Mutating a minibinder against a phage tail assembly protein

The target is a phage tail assembly protein from Cyanophyceae.

Target sequence: MLQTEFHFQLPKGLYINGELHQQGKIKLLTAKDEFIMQDLSNHNPHIDFVFLVLAQAITKLGNLAQVTPQQLEQLFLPDFLYLQDLFSQLQPQNVTPSGEL

Starting binder sequence: MKEELLEKLISLYENYGELTYQEFKEIAKEILEENPEEFSEDDIDYDGPGARLFRLFIRIYRKELSQ

The two are predicted to dock like this:
């Protein structure tokens, strides 16, 4: 059975509304996700594409079912680099080249 | 490379663990704006997301300190 969602723990954690969120889930991106990310990128040219990708891939962070690109810009750098490495390890090239963040 | 720029880059590397992405981006932007001749135009991409700038600084930092 192919696993499509994976648990992770942020090294430092993300503060949202005064709460620390460290535990989360990240999914494999699909072709539909690529379409959504391209559309979002076209309509939000000032948002760094990496955050559109991570926001689409993250399915849970703490008790939050969704995170925004703006929230992810507040990641500590060690957490950001951790997520980039994790995303790159999980996303073989069957979805998009952009999965190599 | 100016000694002052190198010191800023070393300080950034030594302290990055306490910076958010947004704070790093602001510091990196200031360094690039103050030192335009130290970086190529390909390394400065204001049309792209800050992630390209971030990767540029990490690449430059690793290159300068690994020597």
């Amino acid at each position: 059975m192919l696993q499509t969602e994976f648990h992770f723990q942020l090294p430092k954690g993300l503060y949202i509304n005064g709460e620390l969120h460290q535990q989360g889930k990240i999914k494999l991106l699909t072709a539909k996700d690529e379409f959504i990310m391209q559309d979002l990128s076209n309509h939000n040219p000032h948002i760094d594409f990496v955050f559109l990708v991570l926001a689409q891939a993250i399915t849970k962070l703490g008790n939050l079912a969704q995170v925004t690109p703006q929230q992810l810009e507040q990641l500590f750098l060690p957490d950001f680099l951790y997520l980039q490495d994790l995303f790159s390890q999980l996303q073989p090239q069957n979805v998009t080249p952009s999965g190599e963040l | 490379m100016k000694e002052e720029l190198l010191e800023k880059l070393i300080s950034l590397y030594e302290n990055y663990g306490e910076l958010t992405y947004q704070e790093f981006k602001e510091i990196a932007k200031e360094i690039l704006e103050e030192n335009p001749e130290e970086f190529s135009e390909d390394d400065i991409d204001y049309d792209g997301p800050g992630a390209r700038l971030f990767r540029l600084f990490i690449r430059i930092y690793r290159k300068e300190l690994s020597q």

All structures and effects on binding here are computed, not measured, and reflect a prediction model's judgment of the interface.

Step 1. What does Gly17Pro, in the binder's first helix, do to the starting design?

Prediction: Binding is expected to stay about the same, so the starting sequence remains the working design. Proline, like glycine, only grazes the target's Lys12, Phe76 and Pro78. Binder Tyr13 comes to rest on target Pro78, while binder Tyr16 loses its packing against target Leu77 and Pro78, and binder Tyr21 leaves that same leucine.

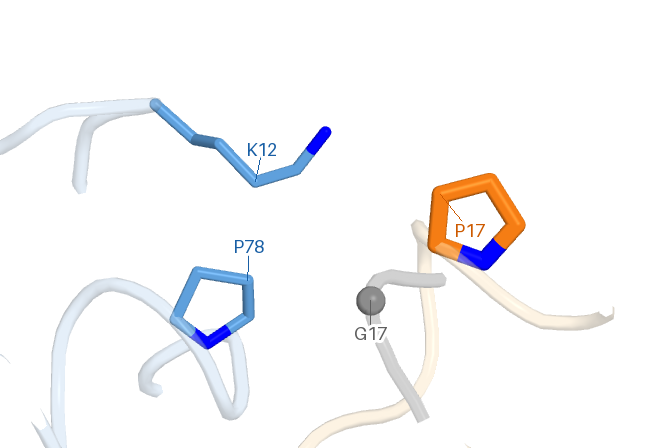
Gly17Pro, with the old side chain in gray, the new one in orange, and the target's Lys12 and Pro78 in blue. Here and below, any dashes link polar atoms that lie close in one sampled model; the text counts only contacts that most of the models share.

Step 2. What comes of Lys29Leu in the binder's second helix?

Prediction: There is no clear change in predicted binding, and the mutation is not kept. Neither side chain makes lasting contact with the target, so the added hydrophobic surface apparently finds no partner.

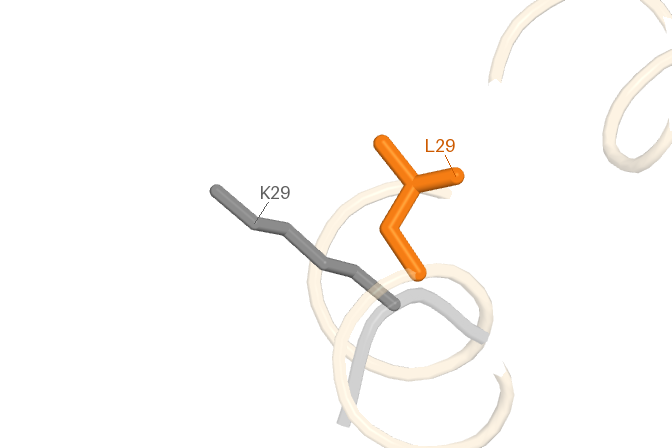
Lys29Leu, with no target residue near enough to be drawn.

Step 3. How does the charge reversal Arg55Glu, in the binder's fourth helix, fare?

Prediction: The variant is predicted to bind about as well as the working design, which stays. Position 55 has no stable target contact with either charge. Elsewhere, binder Glu18 forms a salt bridge with target Lys12, to no evident benefit.

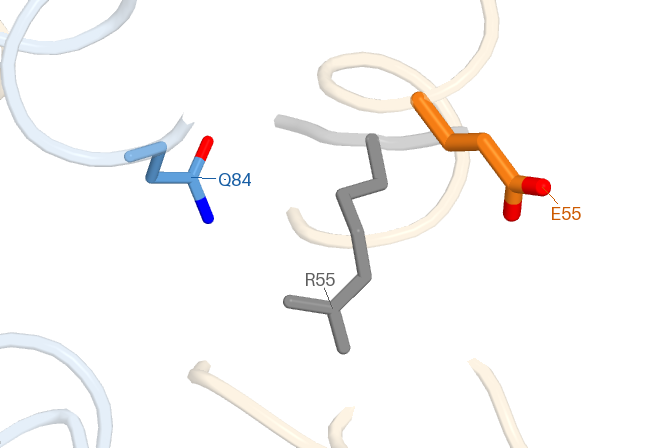
Arg55Glu, shown with the target's Gln84.

Step 4. What happens with Phe54Pro, in the same helix?

Prediction: This variant is predicted to bind more weakly and is set aside. Neither residue holds a contact with the target, yet the binder shifts position. Proline lacks the backbone NH that a helix uses for hydrogen bonding, so a distorted helix is a plausible cause.

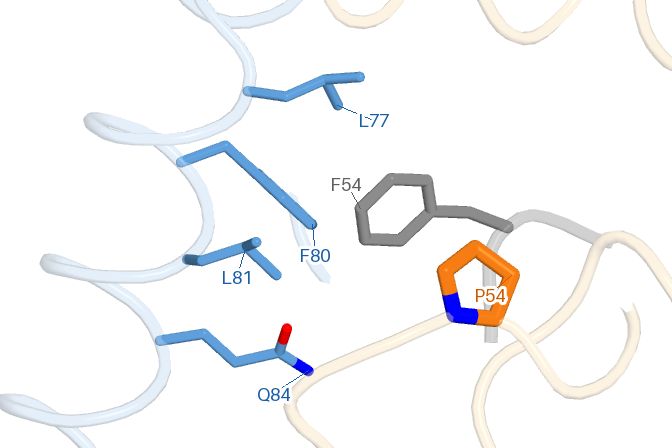
Phe54Pro, shown with the target's Leu77, Phe80, Leu81 and Gln84.

Step 5. What is the effect of Gly50Asn, in the loop before the binder's fourth helix?

Prediction: Computed binding is essentially unchanged, and glycine stays. Neither residue engages the target, and the loop seems able to accommodate a small polar side chain.

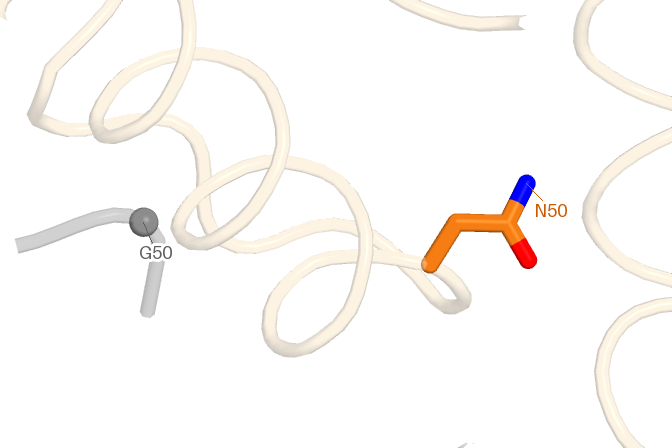
Gly50Asn, with the old binder laid onto the new pose and no target residue in range.

Step 6. How does the binder respond to Leu6Gln + Tyr16Gln + Gly17Glu + Glu41Arg?

Prediction: It is predicted to bind more tightly, and this variant becomes the working design. In the first helix, Glu17 replaces glycine's glancing contacts with a backbone hydrogen bond to target Lys12 and packing against target Pro78. Its negative charge may also suit the nearby lysine. Gln16 only brushes the target's Leu77, Pro78 and Leu81, whereas tyrosine lay against the first two. Binder positions 6, in the first helix, and 41, in a loop, have no stable target contact before or after.

Elsewhere, binder Arg59 gains a salt bridge to target Glu100. Binder Thr20 leaves target Gln74, and binder Tyr21 loses its hydrogen bond to target Asp48 and its packing against target Leu77. This step alone cannot assign the gain to any one mutation.

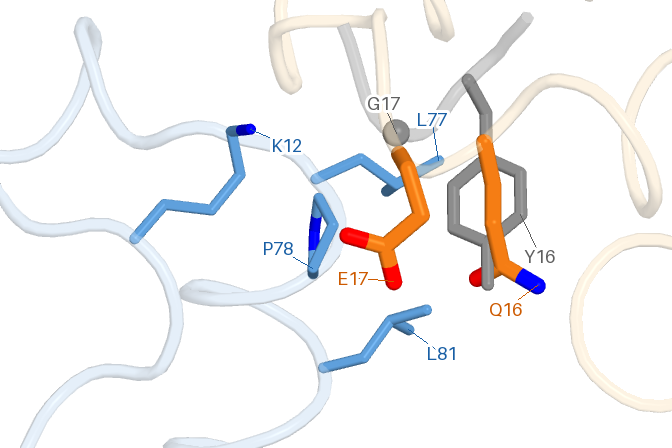
Tyr16Gln + Gly17Glu, shown with the target's Lys12, Leu77, Pro78 and Leu81.

Step 7. What does Arg52Ser, in the binder's fourth helix, do?

Prediction: The mutation is predicted to diminish binding and is dropped. In the working design, Arg52 lies against target Leu81, hydrogen bonds to its backbone and forms a salt bridge with target Asp85. Serine, short and uncharged, does none of this, which likely explains the loss. The binder also moves, regaining the bond from its Tyr21 to target Asp48 but losing the bridge from its Arg59 to target Glu100.

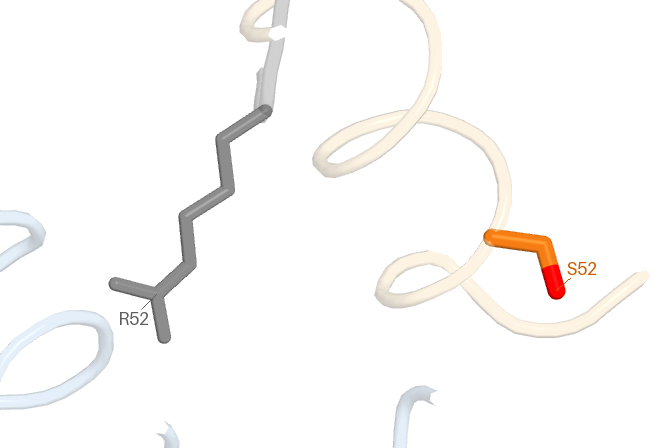
Arg52Ser, with the old binder laid onto the new pose and no target residue close enough to show.

Step 8. And what about Arg52Met?

Prediction: The result is a large predicted loss, so arginine stays. Methionine only skims target Gln84, the contacts with target Leu81 and Asp85 disappear, and the binder shifts. A long side chain is apparently not enough without arginine's charged, hydrogen-bonding tip.

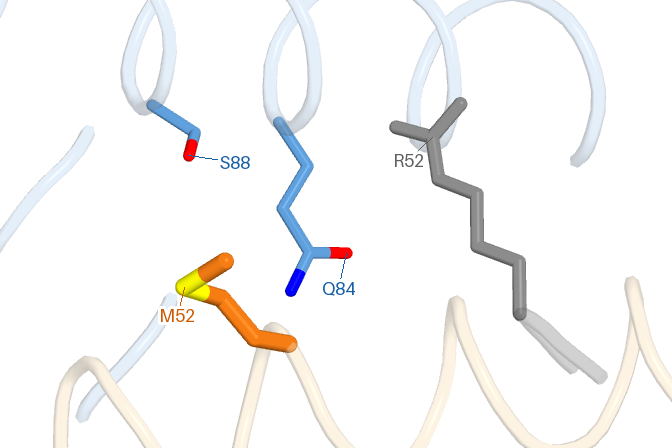
Arg52Met near the target's Gln84 and Ser88, with the old binder laid onto the new pose.

Step 9. What follows from Glu17His + Thr20Ile + Arg52Val + Arg59Tyr?

Prediction: The variant is predicted to bind far worse and is discarded. His17 preserves the contacts with target Lys12 and Pro78. Ile20, in the loop after the binder's first helix, extends its packing from target Phe76 to Gln74 and Leu75, and binder Glu18 pairs with target Lys12. However, Val52 loses target Leu81 and Asp85, and Tyr59 loses target Glu100. Removing the arginines probably outweighs the new contacts, in line with the single mutations at position 52.

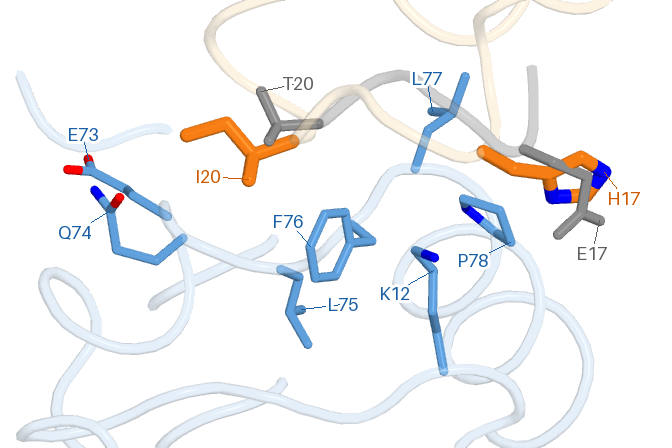
Glu17His + Thr20Ile, shown with the target's Lys12 and its stretch from Glu73 to Pro78.

Step 10. How does Gln16Lys + Thr20Ala + Gln22Thr + Arg52Met fare?

Prediction: Predicted binding falls sharply, and the working design stands. The binder cannot be placed reliably, so its new contacts are unknown. The replaced Gln16 and Gln22 touch the target only lightly, while Thr20 rests on target Phe76. Arg52Met is very costly alone and could be enough to explain the result.

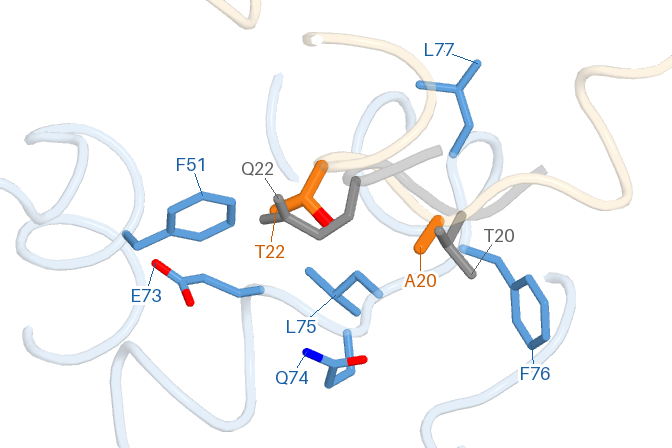
Thr20Ala + Gln22Thr, shown with the target's Phe51 and Glu73 through Leu77.

Step 11. What happens with Glu17Gly + Thr20Gly + Lys25Gln + Lys63Ala?

Prediction: This set is predicted to bind much more weakly and is not kept. No trustworthy bound arrangement emerges. The mutations remove side chains that meet target Pro78 and Phe76, along with the charge that pairs binder Lys25 with target Asp48; binder Lys63 has no lasting contact to lose. The glycines may also loosen the backbone, but these effects cannot be separated.

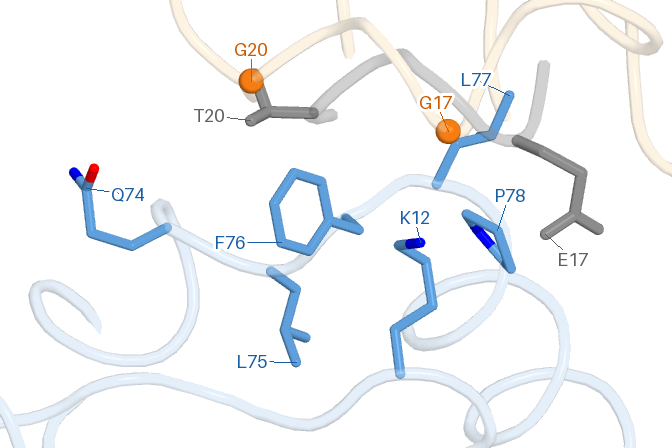
Glu17Gly + Thr20Gly, shown with the target's Lys12 and Gln74 through Pro78.

Step 12. What is the effect of Glu17Asp + Gln22Ser + Gly48Ser + Arg62Gln?

Prediction: It is a predicted loss, and none of the mutations carries forward. The shorter Asp17 still meets target Pro78 but lacks the backbone hydrogen bond to target Lys12. Ser22 gains a backbone hydrogen bond with target Glu73, while binder positions 48 and 62 remain unengaged. As the binder shifts, its Thr20 picks up target Gln74 and Leu75, but its Arg52 lets go of target Leu81 and Asp85. That indirect loss may matter most.

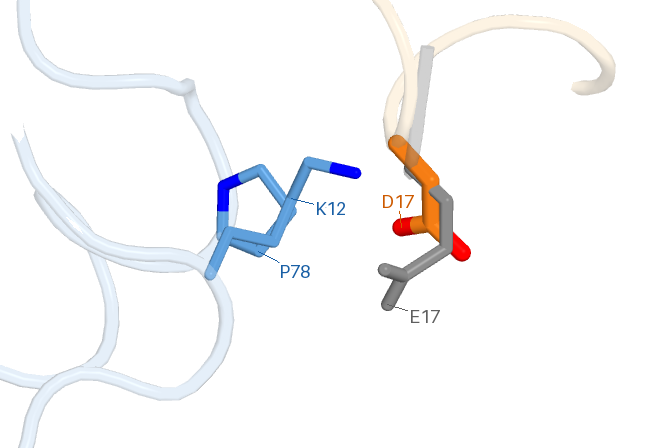
Glu17Asp, shown with the target's Lys12 and Pro78.

Step 13. What comes of Glu17Phe + Leu19Ile + Thr20Trp + Gln22Lys?

Prediction: The combination is predicted to diminish binding greatly and is set aside. Its placement is too uncertain for contacts to be read. In the working design, binder Leu19 lies against target Leu77, and their backbones share a hydrogen bond. A branch close to that backbone, with large aromatic groups nearby, might disrupt this close fit.

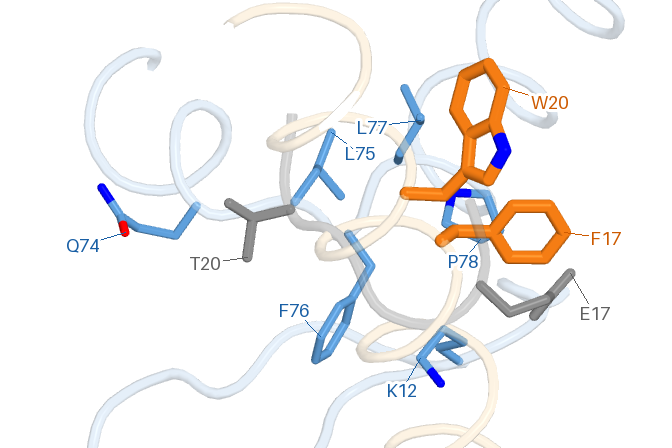
Glu17Phe + Thr20Trp, laid onto the earlier design's pose beside the target's Lys12 and Gln74 through Pro78.

Step 14. How does the binder respond to Gln16Glu + Pro36Gly + Tyr46Gly + Gly48Ser?

Prediction: It is predicted to bind far more weakly, so the working design stays. The contacts do not explain this. Glu16 still grazes target Leu77, the other mutated sites remain unengaged, and binder Thr20, Tyr21 and Gln22 even gain contacts with target Gln74, Asp48 and Glu73, respectively. New glycines in the third helix and a loop may destabilize the fold.

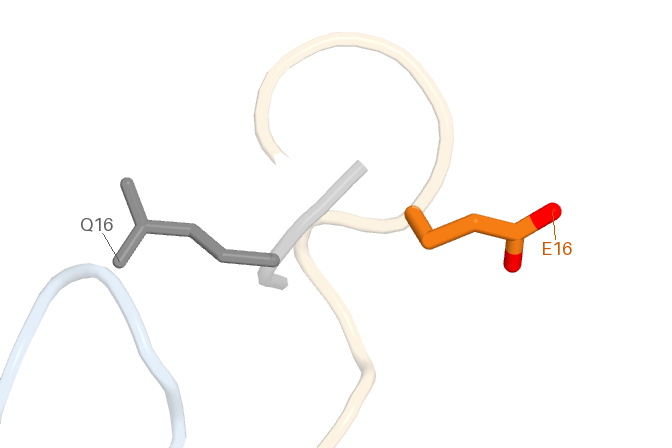
Gln16Glu, with the old binder laid onto the new pose and no target residue in range.

Step 15. What does Leu19Phe + Thr20Leu + Tyr21Ala + Leu53Thr do?

Prediction: It brings a large predicted loss and is dropped. The modelled complex is unreliable, leaving only the old contacts as clues. Binder Tyr21, in the second helix, sets its ring against target Phe51 and Phe80, an aromatic patch that alanine could hardly cover. The other mutations alter residues next to target Phe76, Leu77 and Leu81, so the cause may be shared.

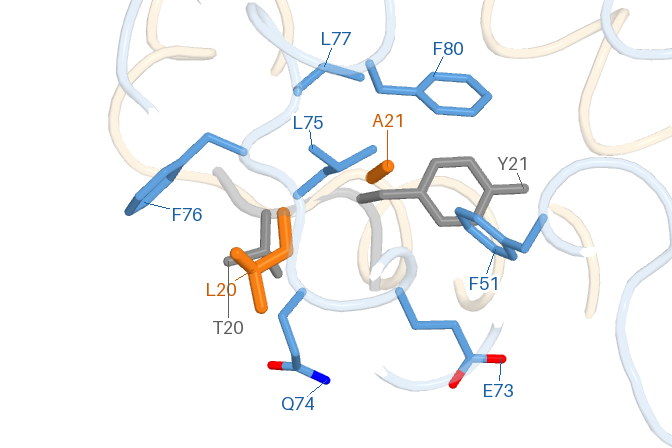
Thr20Leu + Tyr21Ala, shown with the target's Phe51, Phe80 and Glu73 through Leu77.

Step 16. What happens with Phe24Leu, in the binder's second helix?

Prediction: The variant is predicted to bind worse, and phenylalanine stays. Both side chains rest against target Leu77, though the smaller leucine may fill the space less well. Binder Arg59 loses its salt bridge to target Glu100, while binder Thr20 regains target Gln74 and binder Tyr21 regains its hydrogen bond to target Asp48.

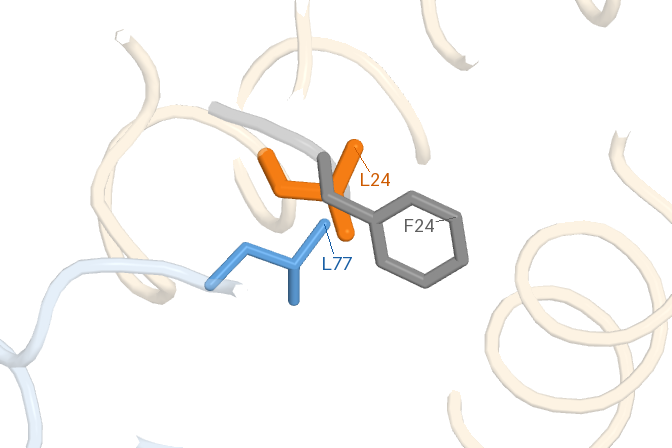
Phe24Leu, shown with the target's Leu77.

Step 17. What is the effect of Arg41Glu, which restores the binder's original loop residue?

Prediction: The reversal is predicted to diminish binding and is not kept, suggesting that Arg41 contributes to the gain in step 6. Neither residue makes lasting contact with the target, so the effect seems indirect, perhaps through overall charge. Again binder Arg59 parts from target Glu100, and binder Thr20 meets target Gln74.

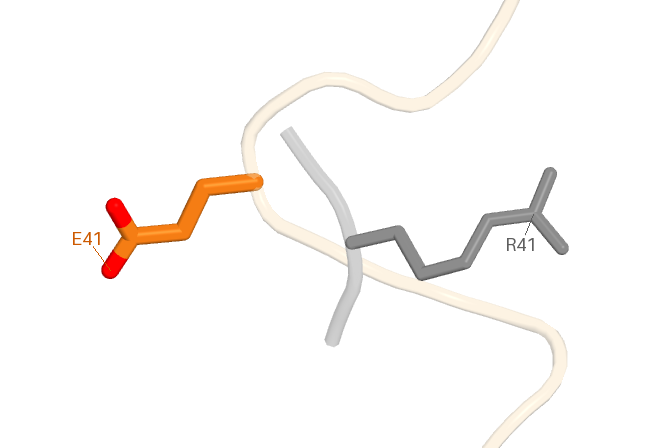
Arg41Glu, with the old binder laid onto the new pose and no target residue near enough to draw.

Step 18. How does Gln16Asp + Tyr21Arg + Phe24Leu + Lys63Gly fare?

Prediction: Much weaker binding is predicted, and the set is discarded. The binder finds no dependable position on the target. Tyr21Arg puts a charge where a ring met target Phe51 and Phe80, and Phe24Leu is unfavorable alone. Both are plausible causes, though the mutations at the less engaged positions 16 and 63 cannot be ruled out.

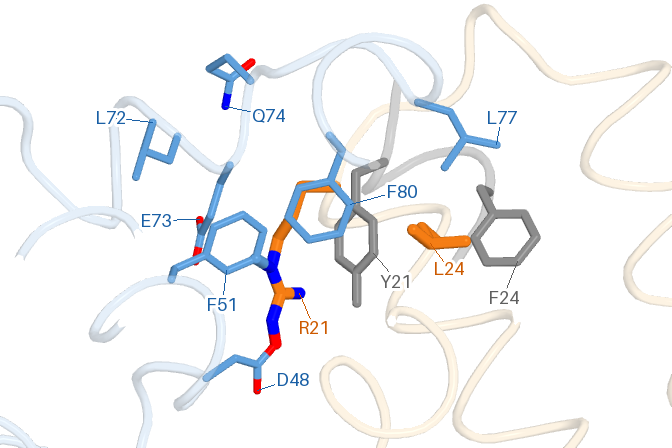
Tyr21Arg + Phe24Leu, shown with target residues including Asp48, Phe51, Leu77 and Phe80.

Step 19. What comes of Phe57Ala, in the binder's fourth helix?

Prediction: The variant is predicted to bind far more tightly and becomes the working design. Neither residue has a stable target contact, so direct contacts do not explain the gain. Removing the bulky ring may let the helix settle better against the target. In the resulting model, binder Leu53 lies against target Leu77 and Leu81, binder Leu56 meets target Phe80, and binder Lys63 hydrogen bonds to the backbone of target Leu101.

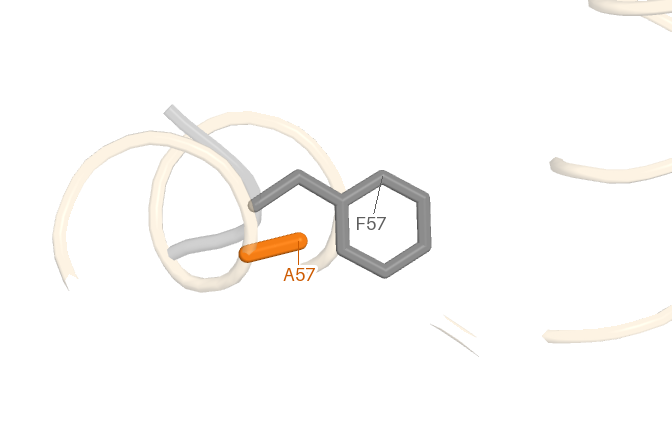
Phe57Ala, with no target residue close enough to show.

The best design overall carries Leu6Gln + Tyr16Gln + Gly17Glu + Glu41Arg + Phe57Ala. It is predicted to bind far better than the starting design, and its interface is modelled with confidence.

Final binder sequence: MKEELQEKLISLYENQEELTYQEFKEIAKEILEENPEEFSRDDIDYDGPGARLFRLAIRIYRKELSQ

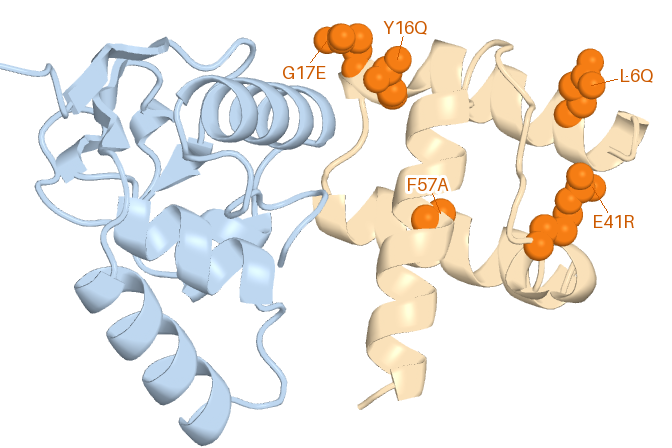
The whole final complex, with the target in pale blue, the binder in pale orange and side chains that differ from the start as orange spheres.

What, then, does this target want from a binder?

The predictions favor hydrophobic cover for the target's Phe51, Leu77, Phe80 and Leu81, supplied by aromatic Tyr21 and Phe24 and by leucines at binder positions 19, 53 and 56. Backbone hydrogen bonds from binder Leu19 and Tyr21 to target Leu77 and Leu75 line up this patch. Beside it, binder Thr20 meets target Phe76, and binder Glu17 meets target Lys12 and Pro78.

Among polar contacts, the clearest preference is for arginine at binder position 52, which in the final model engages target Leu81, Gln84 and Asp85. Binder Lys25 pairs with target Asp48, though it is never tested alone. The bridge from binder Arg59 to target Glu100 is not among the final contacts and may be dispensable. Away from direct contact, the predictions favor arginine over glutamate at binder position 41 and alanine over phenylalanine at 57.

They disfavor replacing the binder's Arg52, trimming its Phe24 to leucine or putting proline at position 54. Less certainly, because those mutations come in groups, they also disfavor removing the Tyr21 ring, crowding the loop at positions 19 and 20, or adding several glycines at once.